Designing an antibody Fv against SatD

The target is SatD from Bacillota, and the sequence used may be one domain of the protein: MTYCTMICDICSSRKIKNREEIQYKIIDMLKEVNKKYNDIILSPFIVTLGDEWQGLLRYPCDYLNIINFFKKYIPDIKFYVGIGIGDVSIHNFELTVNQLDGPSFYRAREAIKLAKSINSPMIILFDDWDDI

The site spans helices, a strand and loops, mixing hydrophobic side chains with several aspartates.

The starting antibody is: VH: QVQLVQSGAEVKKPGASVKVSCKAFGYTSTRYIIHWVRQAPGQGLEWVGWIKFKKGKTNYAQKFQGRVTMTRDTSISTAYMELSRLRSDDTAVYYCARKLAYTIDQFIWGQGTMVTVSS VL: DIQMTQSPSSVSASVGDRVTIACRASESYIPELNWYQQRPGKAPQLLIYARIFSLSGVPSRFSGSGSGTDFTLTINSLQPEDFATYYCQQDNIHLTTFGGGTKLEIK

The predicted pose of the binder on its target:
């Protein structure tokens, strides 16, 4: 089975002066996106370590609608998007994204790392980096 | 700046083969896909196939299966498309276009190669 | 396979006009929907990727929108250099498909 893991991370997060206020806004944003797109979200978006948030989606799905929702909700905050397309090792989607594993998550993690390193707003990986 | 430069125009007779080249300049990564797209005079764009430049894996449009072969030479940053058993309706401009295998914002097109098939 | 139906096939307009070009997919959930401009005698050039993102250097008068099966390119306040043919493109992990094109002509 194929799934879509999405990781988002704030650009230049160390330069943000109102970090607590931004954190609350992101938490509220994730509550709303998880409600609005519950038909394609398999594991809810949550804030993970640092200034990043992550969720698991069905594939195929309209994941660009979710990115556009984030852009509208936080229009003054730039963020990178890393997407990994692949299988997952654990199929209990009531678990948080921190407890899930597999190629979808590996690829999403590599994608967000690459997005930052080349300053690209969005990276999508369908294959392992070494197979490209 | 990244640039794709294609080989020059070709005039061929029906039944012949043509091989078009596409050389990449200003780029050091091999992690990209070369798409080949053609456009007959006055017509729209038609996808022919792609080749993953690093590993050489190919995927051809069903219409071209058995007549097209895509290859590459990583040492000179050049991709090739060979089309055999040419027909007059293969007359078109053939474009190569590069996509980074991991991003959606990096489609860069070559200048096109006119292939004319006439008796 | 995903088929892309583009409309109109041509449109006549004047400098300063607002033009909207539509592209309809045969399937939902088109993850990569792109818009290209092709001037006569030139290779296609990417304008909009992932529905709404402008490539660097693309004038702000160009915008993309849409979701599901229906997508739109809008050109606000046409300039002389905008008279060209426009294509939508979907790109999935297996193949890519283009719309039939929309020729934008000066009135």
């Amino acid at each position: 089975m194929t799934y879509c893991t999405m990781i988002c991370d704030i650009c230049s997060s160390r330069k943000i002066k109102n970090r607590e206020e931004i954190q609350y806004k992101i938490i509220d944003m994730l509550k709303e996106v998880n409600k609005k797109y519950n038909d394609i979200i398999l594991s809810p978006f949550i804030v993970t370590l640092g200034d990043e948030w992550q969720g698991l989606l069905r594939y195929p799905c309209d994941y660009l609608n979710i990115i556009n929702f984030f852009k509208k909700y936080i229009p003054d905050i730039k963020f990178y998007v890393g997407i990994g397309i692949g299988d997952v090792s654990i199929h209990n989607f009531e678990l948080t994204v921190n407890q899930l594993d597999g190629p979808s998550f590996y690829r999403a993690r590599e994608a967000i790392k690459l997005a930052k390193s080349i300053n690209s707003p969005m990276i999508i990986l369908f294959d392992d980096w070494d197979d490209i | 700046q990244v640039q794709l430069v294609q080989s020059g125009a070709e005039v061929k007779k029906p039944g012949a083969s043509v091989k078009v080249s596409c050389k990449a300049f200003g780029y050091t990564s091999t992690r990209y896909i070369i798409h080949w797209v053609r456009q007959a005079p006055g017509q729209g764009l038609e996808w022919v196939g792609w080749i993953k430049f690093k590993k050489g894996k190919t995927n051809y449009a069903q219409k071209f299966q058995g007549r097209v072969t895509m290859t590459r030479d990583t040492s000179i940053s050049t991709a090739y498309m060979e089309l055999s058993r040419l027909r007059s309706d293969d007359t078109a401009v053939y474009y190569c276009a590069r996509k980074l295998a991991y991003t959606i914002d990096q489609f860069i097109w070559g200048q096109g190669t006119m292939v004319t098939v006439s008796s | 396979d995903i088929q892309m139906t583009q409309s109109p096939s041509s449109v006549s307009a004047s400098v300063g006009d607002r033009v909207t070009i539509a592209c309809r997919a045969s399937e939902s959930y088109i993850p990569e929907l792109n818009w290209y401009q092709q001037r006569p005698g030139k290779a296609p050039q990417l304008l909009i990727y992932a529905r709404i993102f402008s490539l660097s250097g693309v004038p702000s008068r160009f915008s993309g929108s849409g979701s599901g099966t229906d997508f739109t390119l809008t050109i606000n306040s046409l300039q002389p250099e905008d008279f060209a043919t426009y294509y939508c493109q979907q790109d999935n992990i297996h193949l890519t498909t283009f719309g039939g094109g929309t020729k934008l002509e000066i009135k």

The effect of every mutation is inferred from how a structure prediction model rates the interface, so structures and outcomes alike are computed, not measured. Numbering runs sequentially along each chain. Antibody residues are labelled VH or VL, and unlabelled residues belong to SatD. Each design is built on and compared with the best so far, the working design, which is replaced only when a design ranks better.

1. VL p.Ile52Ala shortens a CDR-L2 residue that only grazes Asn68. The design ranks worse. Alanine makes no lasting contact, which suggests that it is too small to reach the target helix.

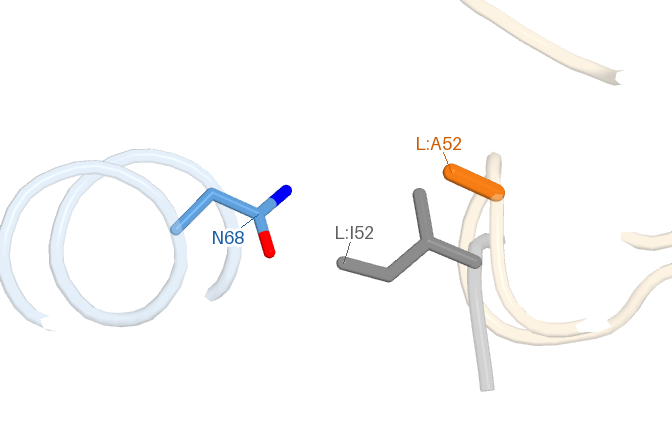
VL p.Ile52Ala beside Asn68, with the old side chain gray, the new one orange and target residues blue. Only one of the repeated predictions is pictured each time, with dashes for its possible hydrogen bonds; only those that persist from model to model count as bonds in the text.

2. VH p.Arg31Leu/VH p.Lys54Tyr replaces two basic residues. The CDR-H1 arginine forms a salt bridge with Asp130, hydrogen-bonds to the Trp129 backbone and lies against Trp129 and Ile132, while the CDR-H2 lysine rests on Ile132. The pair is predicted to be harmful. The modelled pose is too uncertain for contacts to explain why.

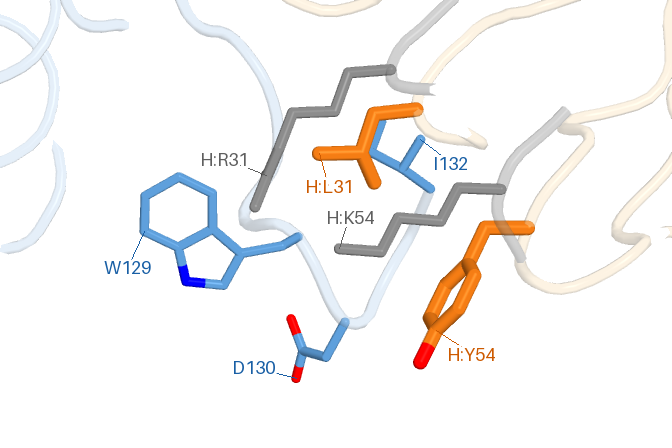
VH p.Arg31Leu/VH p.Lys54Tyr with Trp129, Asp130 and Ile132.

3. VH p.Lys52Asn/VH p.Ala101Arg changes a CDR-H2 lysine paired with Asp127 and a CDR-H3 alanine touching Ile132. A weaker binder is expected. The asparagine merely brushes Ile132, the new arginine meets Trp129, and VH Arg31 loses its backbone hydrogen bond there. Either the lost salt bridge or crowding near Trp129 could be responsible.

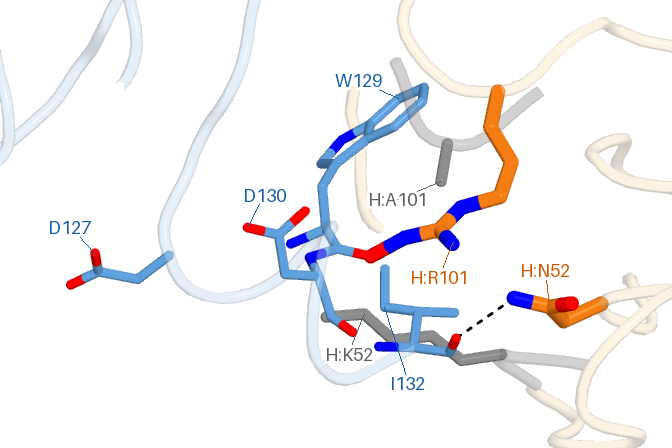
VH p.Lys52Asn/VH p.Ala101Arg with Asp127, Trp129, Asp130 and Ile132.

4. VL p.Pro31Phe replaces a CDR-L1 proline that sits against Tyr63. This design is predicted to bind more weakly. Phenylalanine only skims Leu64, although VL Ile30 gains contact with Cys61. The compact proline may fit or shape this loop better.

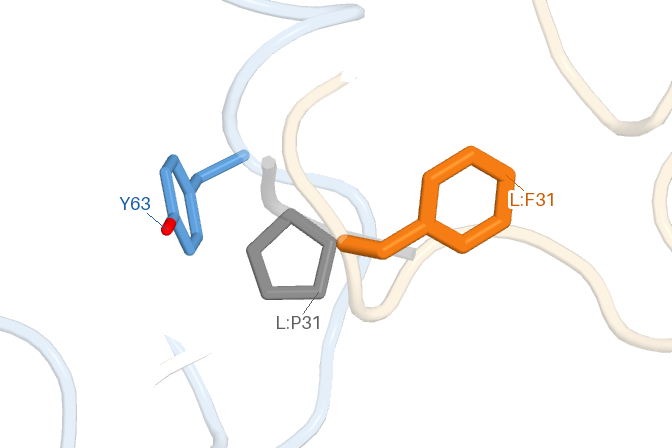
VL p.Pro31Phe beside Tyr63.

5. VH p.Arg31Met exchanges the arginine that engages Trp129, Asp130 and Ile132. It ranks worse. Methionine keeps only the packing against Trp129. Some new packing appears elsewhere, but VH Lys52 loses its salt bridge and VH Tyr102 its backbone hydrogen bond with Ile124. In this background, the lost polar contacts seem to outweigh the gains.

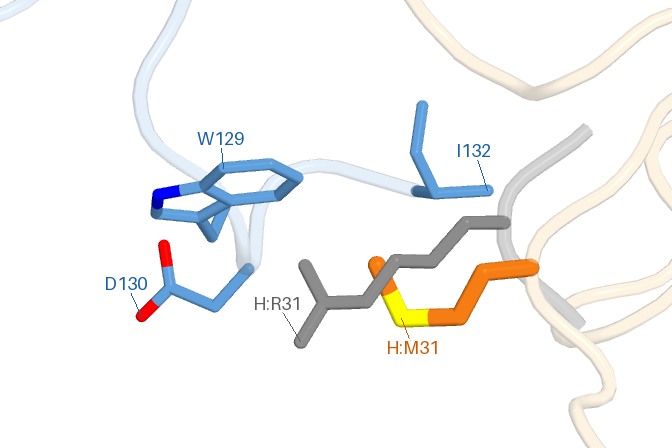
VH p.Arg31Met with Trp129, Asp130 and Ile132.

6. VL p.Ile52Phe puts an aromatic ring where isoleucine scarcely reaches Asn68. The mutation is predicted to be helpful and enters the working design. The ring lies across Leu64, Asn65 and Asn68, and among other shifts VH Asp105 gains a hydrogen bond to Ser120. Together with the alanine result, this suggests that the helix face rewards broad coverage.

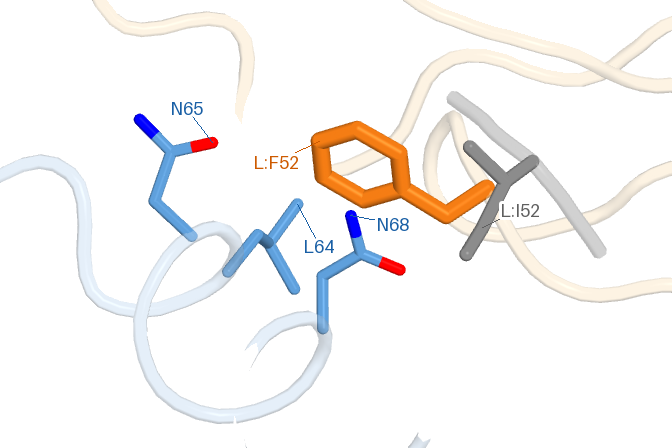
VL p.Ile52Phe with Leu64, Asn65 and Asn68.

7. VH p.Lys54Met/VL p.Ile93Val alters a lysine now just brushing Ile132 and a CDR-L3 isoleucine resting on Phe126. The ranking hardly moves, so neither is kept. Each replacement makes much the same contact as before, which probably explains the tolerance.

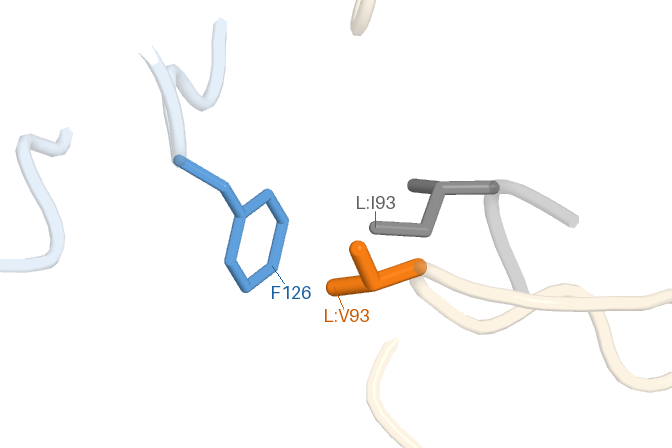
VL p.Ile93Val beside Phe126.

8. VH p.Arg31Leu/VH p.Thr103Tyr/VL p.Phe53Gln changes three loops. The arginine contacts Trp129, Asp130 and Ile132, the CDR-H3 threonine touches Ile123, and the CDR-L2 phenylalanine covers Ile67, Asn68, Lys71 and Met122. The design ranks far worse. Leucine retains only Ile132 and glutamine only Lys71, while tyrosine adds Ile118 and the bond to Ser120 disappears. Lost aromatic packing is a plausible cause, but no mutation is isolated.

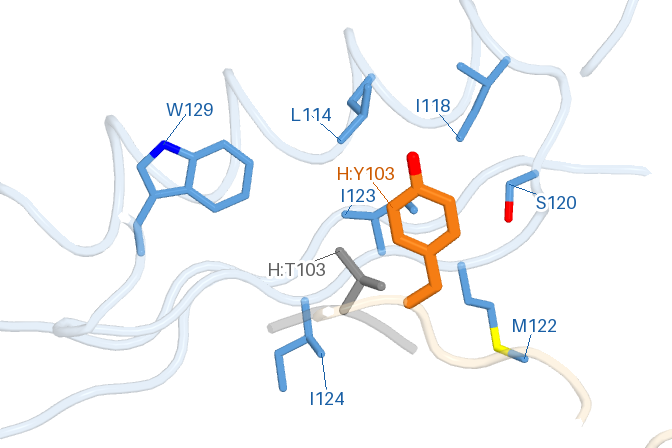
VH p.Thr103Tyr with nearby residues including Ile118, Ser120, Met122 and Ile123.

9. VH p.Ala101Leu/VH p.Tyr102Phe changes CDR-H3 neighbours that both touch Ile132. The pair is predicted to be harmless, with no gain, and is set aside. Leucine stays on Ile132, while phenylalanine contacts Leu114, Ile123, Leu125, Trp129 and Ile132 and pairs its backbone with that of Ile124. Tyrosine makes many of these contacts in the starting model, so its hydroxyl may be dispensable.

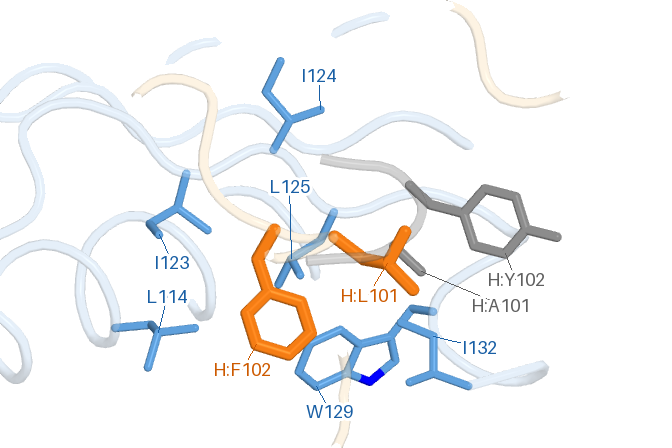
VH p.Ala101Leu/VH p.Tyr102Phe with Leu114, Ile123, Ile124, Leu125, Trp129 and Ile132, the old binder overlaid on the new pose.

10. VH p.Thr103Met/VL p.Phe52Met replaces the threonine on Ile123 and the ring spanning Leu64, Asn65 and Asn68. A much weaker binder is expected. VL Met52 holds only Asn68, VH Met103 adds Ile118, and the Ser120 bond again vanishes. Reduced helix coverage probably hurts. Bulk at VH 103, shared with design 8, may also contribute.

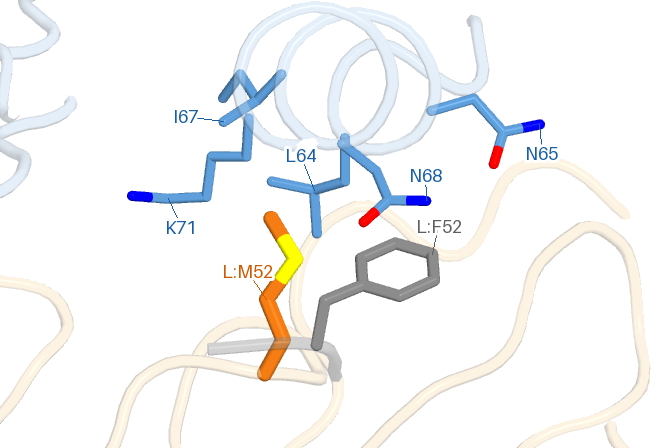
VL p.Phe52Met with Leu64, Asn65, Ile67, Asn68 and Lys71.

11. VH p.Ile104Pro/VL p.Tyr29Trp alters a CDR-H3 isoleucine on Met122 and Ile124 and a CDR-L1 tyrosine on Cys61. The result ranks better and becomes the working design. Proline keeps Met122, and tryptophan spreads over Pro60, Cys61 and Asp62. The wider ring or a stiffer CDR-H3 could account for the gain.

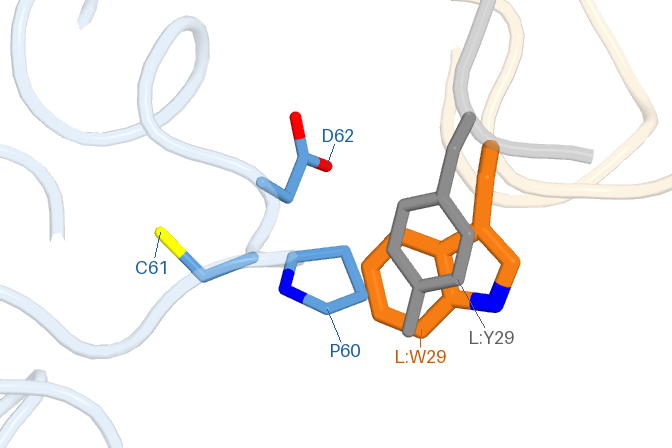
VL p.Tyr29Trp with Pro60, Cys61 and Asp62.

12. VL p.Asp91Leu removes a CDR-L3 charge that has no stable contact with SatD. Predicted binding is about the same, and the mutation is dropped. Leucine finds no partner either, so the position probably contributes little directly.

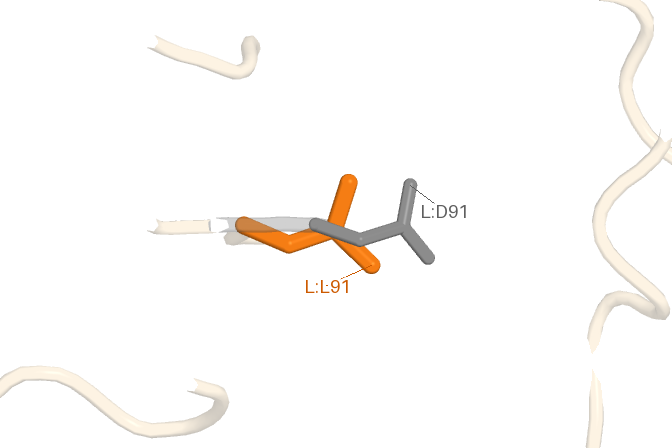
VL p.Asp91Leu, with no target residue near enough to draw.

13. VH p.Arg31Met/VH p.Lys55Arg/VL p.Arg51His changes three basic residues. VH Arg31 engages Trp129 and Asp130, VH Lys55 in CDR-H2 touches Asp131 and Ile132, and VL Arg51 in CDR-L2 forms a salt bridge with Asp62. The design is predicted to bind more tightly, and all three are carried forward. Methionine lies against Trp129 and Ile132, the new arginine hydrogen-bonds to the Asp130 backbone, and histidine meets Leu64. VL Trp29 gains Tyr63 and a hydrogen bond to Asp62. Because the methionine alone ranks worse in design 5, its companions or the changed background probably make the difference.

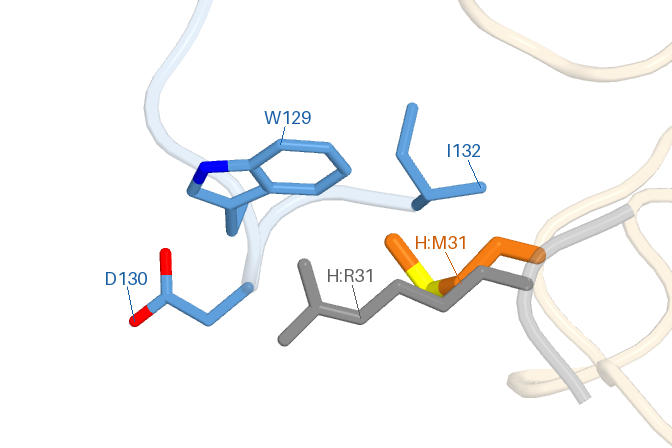
VH p.Arg31Met with Trp129, Asp130 and Ile132.

14. VH p.Thr103Asn/VL p.Trp29Tyr/VL p.Ile93Arg replaces the threonine on Ile123, the tryptophan spanning Tyr59 to Tyr63, and an isoleucine now grazing Phe126. It ranks level with the working design and is not adopted. Asparagine keeps Ile123 and hydrogen-bonds to Ser120. Tyrosine covers Pro60 and Cys61, bonding to the latter's backbone, while arginine touches Phe126 and hydrogen-bonds to Tyr59 and Tyr63. These bonds may offset the smaller ring.

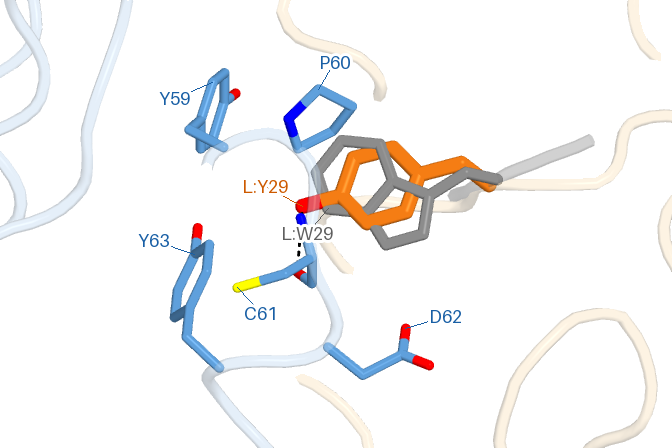
VL p.Trp29Tyr with Tyr59, Pro60, Cys61, Asp62 and Tyr63.

15. VL p.Trp29Tyr/VL p.Pro31Asn changes that same tryptophan and a proline lightly touching Tyr63 and Leu64. The combination is predicted to be harmful. Tyrosine retains only Pro60 and Cys61, while asparagine hydrogen-bonds to Tyr59 and meets Phe126. As in design 4, losing the proline may unsettle CDR-L1, though the smaller ring could share the blame.

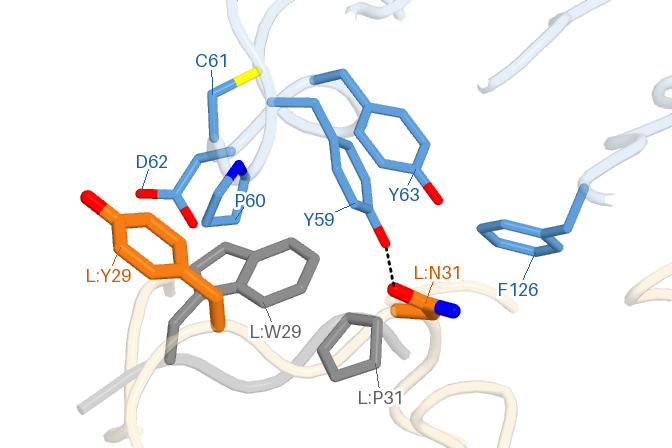
VL p.Trp29Tyr/VL p.Pro31Asn with Tyr59 through Tyr63 and Phe126.

16. VH p.Met31Arg/VL p.His51Glu replaces the methionine on Trp129 and Ile132 and the histidine on Leu64. This design ranks worse. Arginine only skims Asp130, Asp131 and Ile132, and glutamate still touches Leu64. Repulsion between the glutamate and nearby Asp62 is plausible, as is a cost from the looser packing at VH 31.

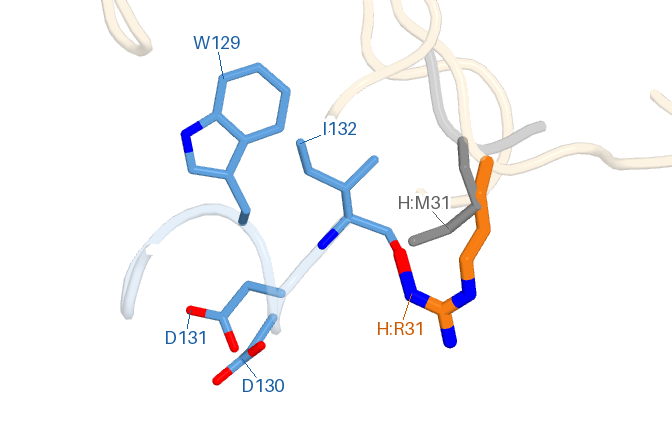
VH p.Met31Arg with Trp129, Asp130, Asp131 and Ile132.

17. VH p.Met31Arg/VL p.Trp29Tyr/VL p.Asp91Leu alters the methionine on Trp129 and Ile132, the tryptophan along Tyr59 to Tyr63, and the aspartate with no target partner. The set is predicted to be harmless but no better, so the working design stands. Arginine now keeps both packing contacts and bonds to the Trp129 backbone. Tyrosine covers Pro60 and Cys61, bonding to the Cys61 backbone, and leucine stays unengaged. Arginine's tolerance here casts more suspicion on the glutamate in design 16.

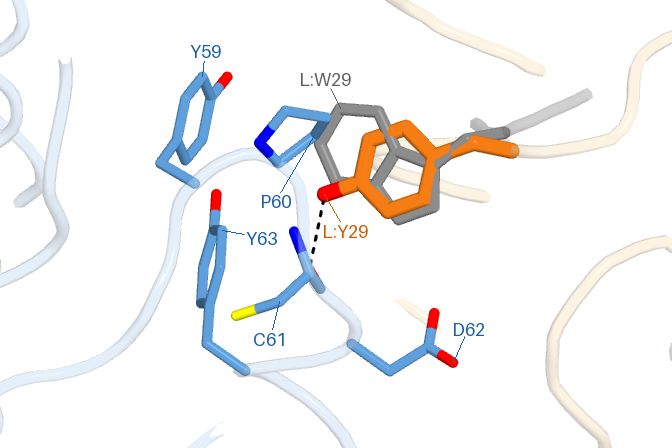
VL p.Trp29Tyr with Tyr59, Pro60, Cys61, Asp62 and Tyr63.

The best overall is design 13, which ranks far better than the start and has a confidently predicted interface. It carries VH p.Arg31Met/VH p.Lys55Arg/VH p.Ile104Pro/VL p.Tyr29Trp/VL p.Arg51His/VL p.Ile52Phe.

Its sequence is: VH: QVQLVQSGAEVKKPGASVKVSCKAFGYTSTMYIIHWVRQAPGQGLEWVGWIKFKRGKTNYAQKFQGRVTMTRDTSISTAYMELSRLRSDDTAVYYCARKLAYTPDQFIWGQGTMVTVSS VL: DIQMTQSPSSVSASVGDRVTIACRASESWIPELNWYQQRPGKAPQLLIYAHFFSLSGVPSRFSGSGSGTDFTLTINSLQPEDFATYYCQQDNIHLTTFGGGTKLEIK

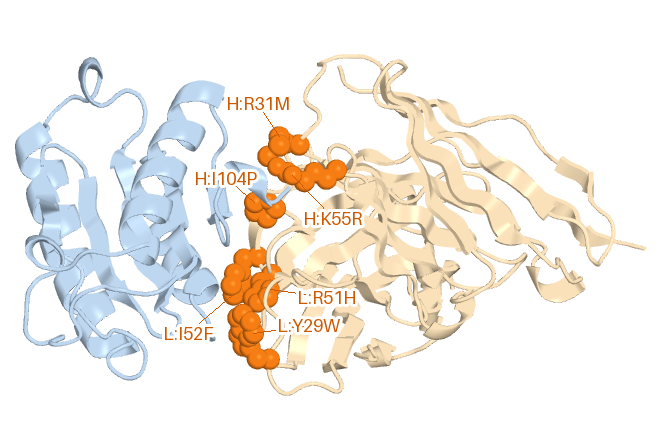
The final complex, with SatD pale blue, the antibody pale orange and side chains that differ from the start as orange spheres.

Against SatD, the predictions favor aromatic rings at VL 52 and VL 53, covering the helix from Leu64 to Lys71 and reaching Met122. Phenylalanine at VL 52 is the only gain traced to a single mutation. They also favor a ring at VL 29 over Pro60 and Cys61, with tyrosine able to replace tryptophan in some combinations, and proline at VL 31.

On the strand side, the models favor tyrosine or phenylalanine at VH 102, set among hydrophobic residues with its backbone bonded to Ile124. Beside it, a small polar residue suits VH 103, and proline at VH 104 fits against Met122. Methionine or arginine at VH 31 can cover Trp129 and Ile132, depending on the background. Arginine at VH 55 and histidine at VL 51 are supported only as part of a combination.

The predictions argue against giving up the CDR-L2 rings or the CDR-L1 proline. On the less direct evidence of combined mutations, they also disfavor bulk at VH 103 and an acidic side chain at VL 51.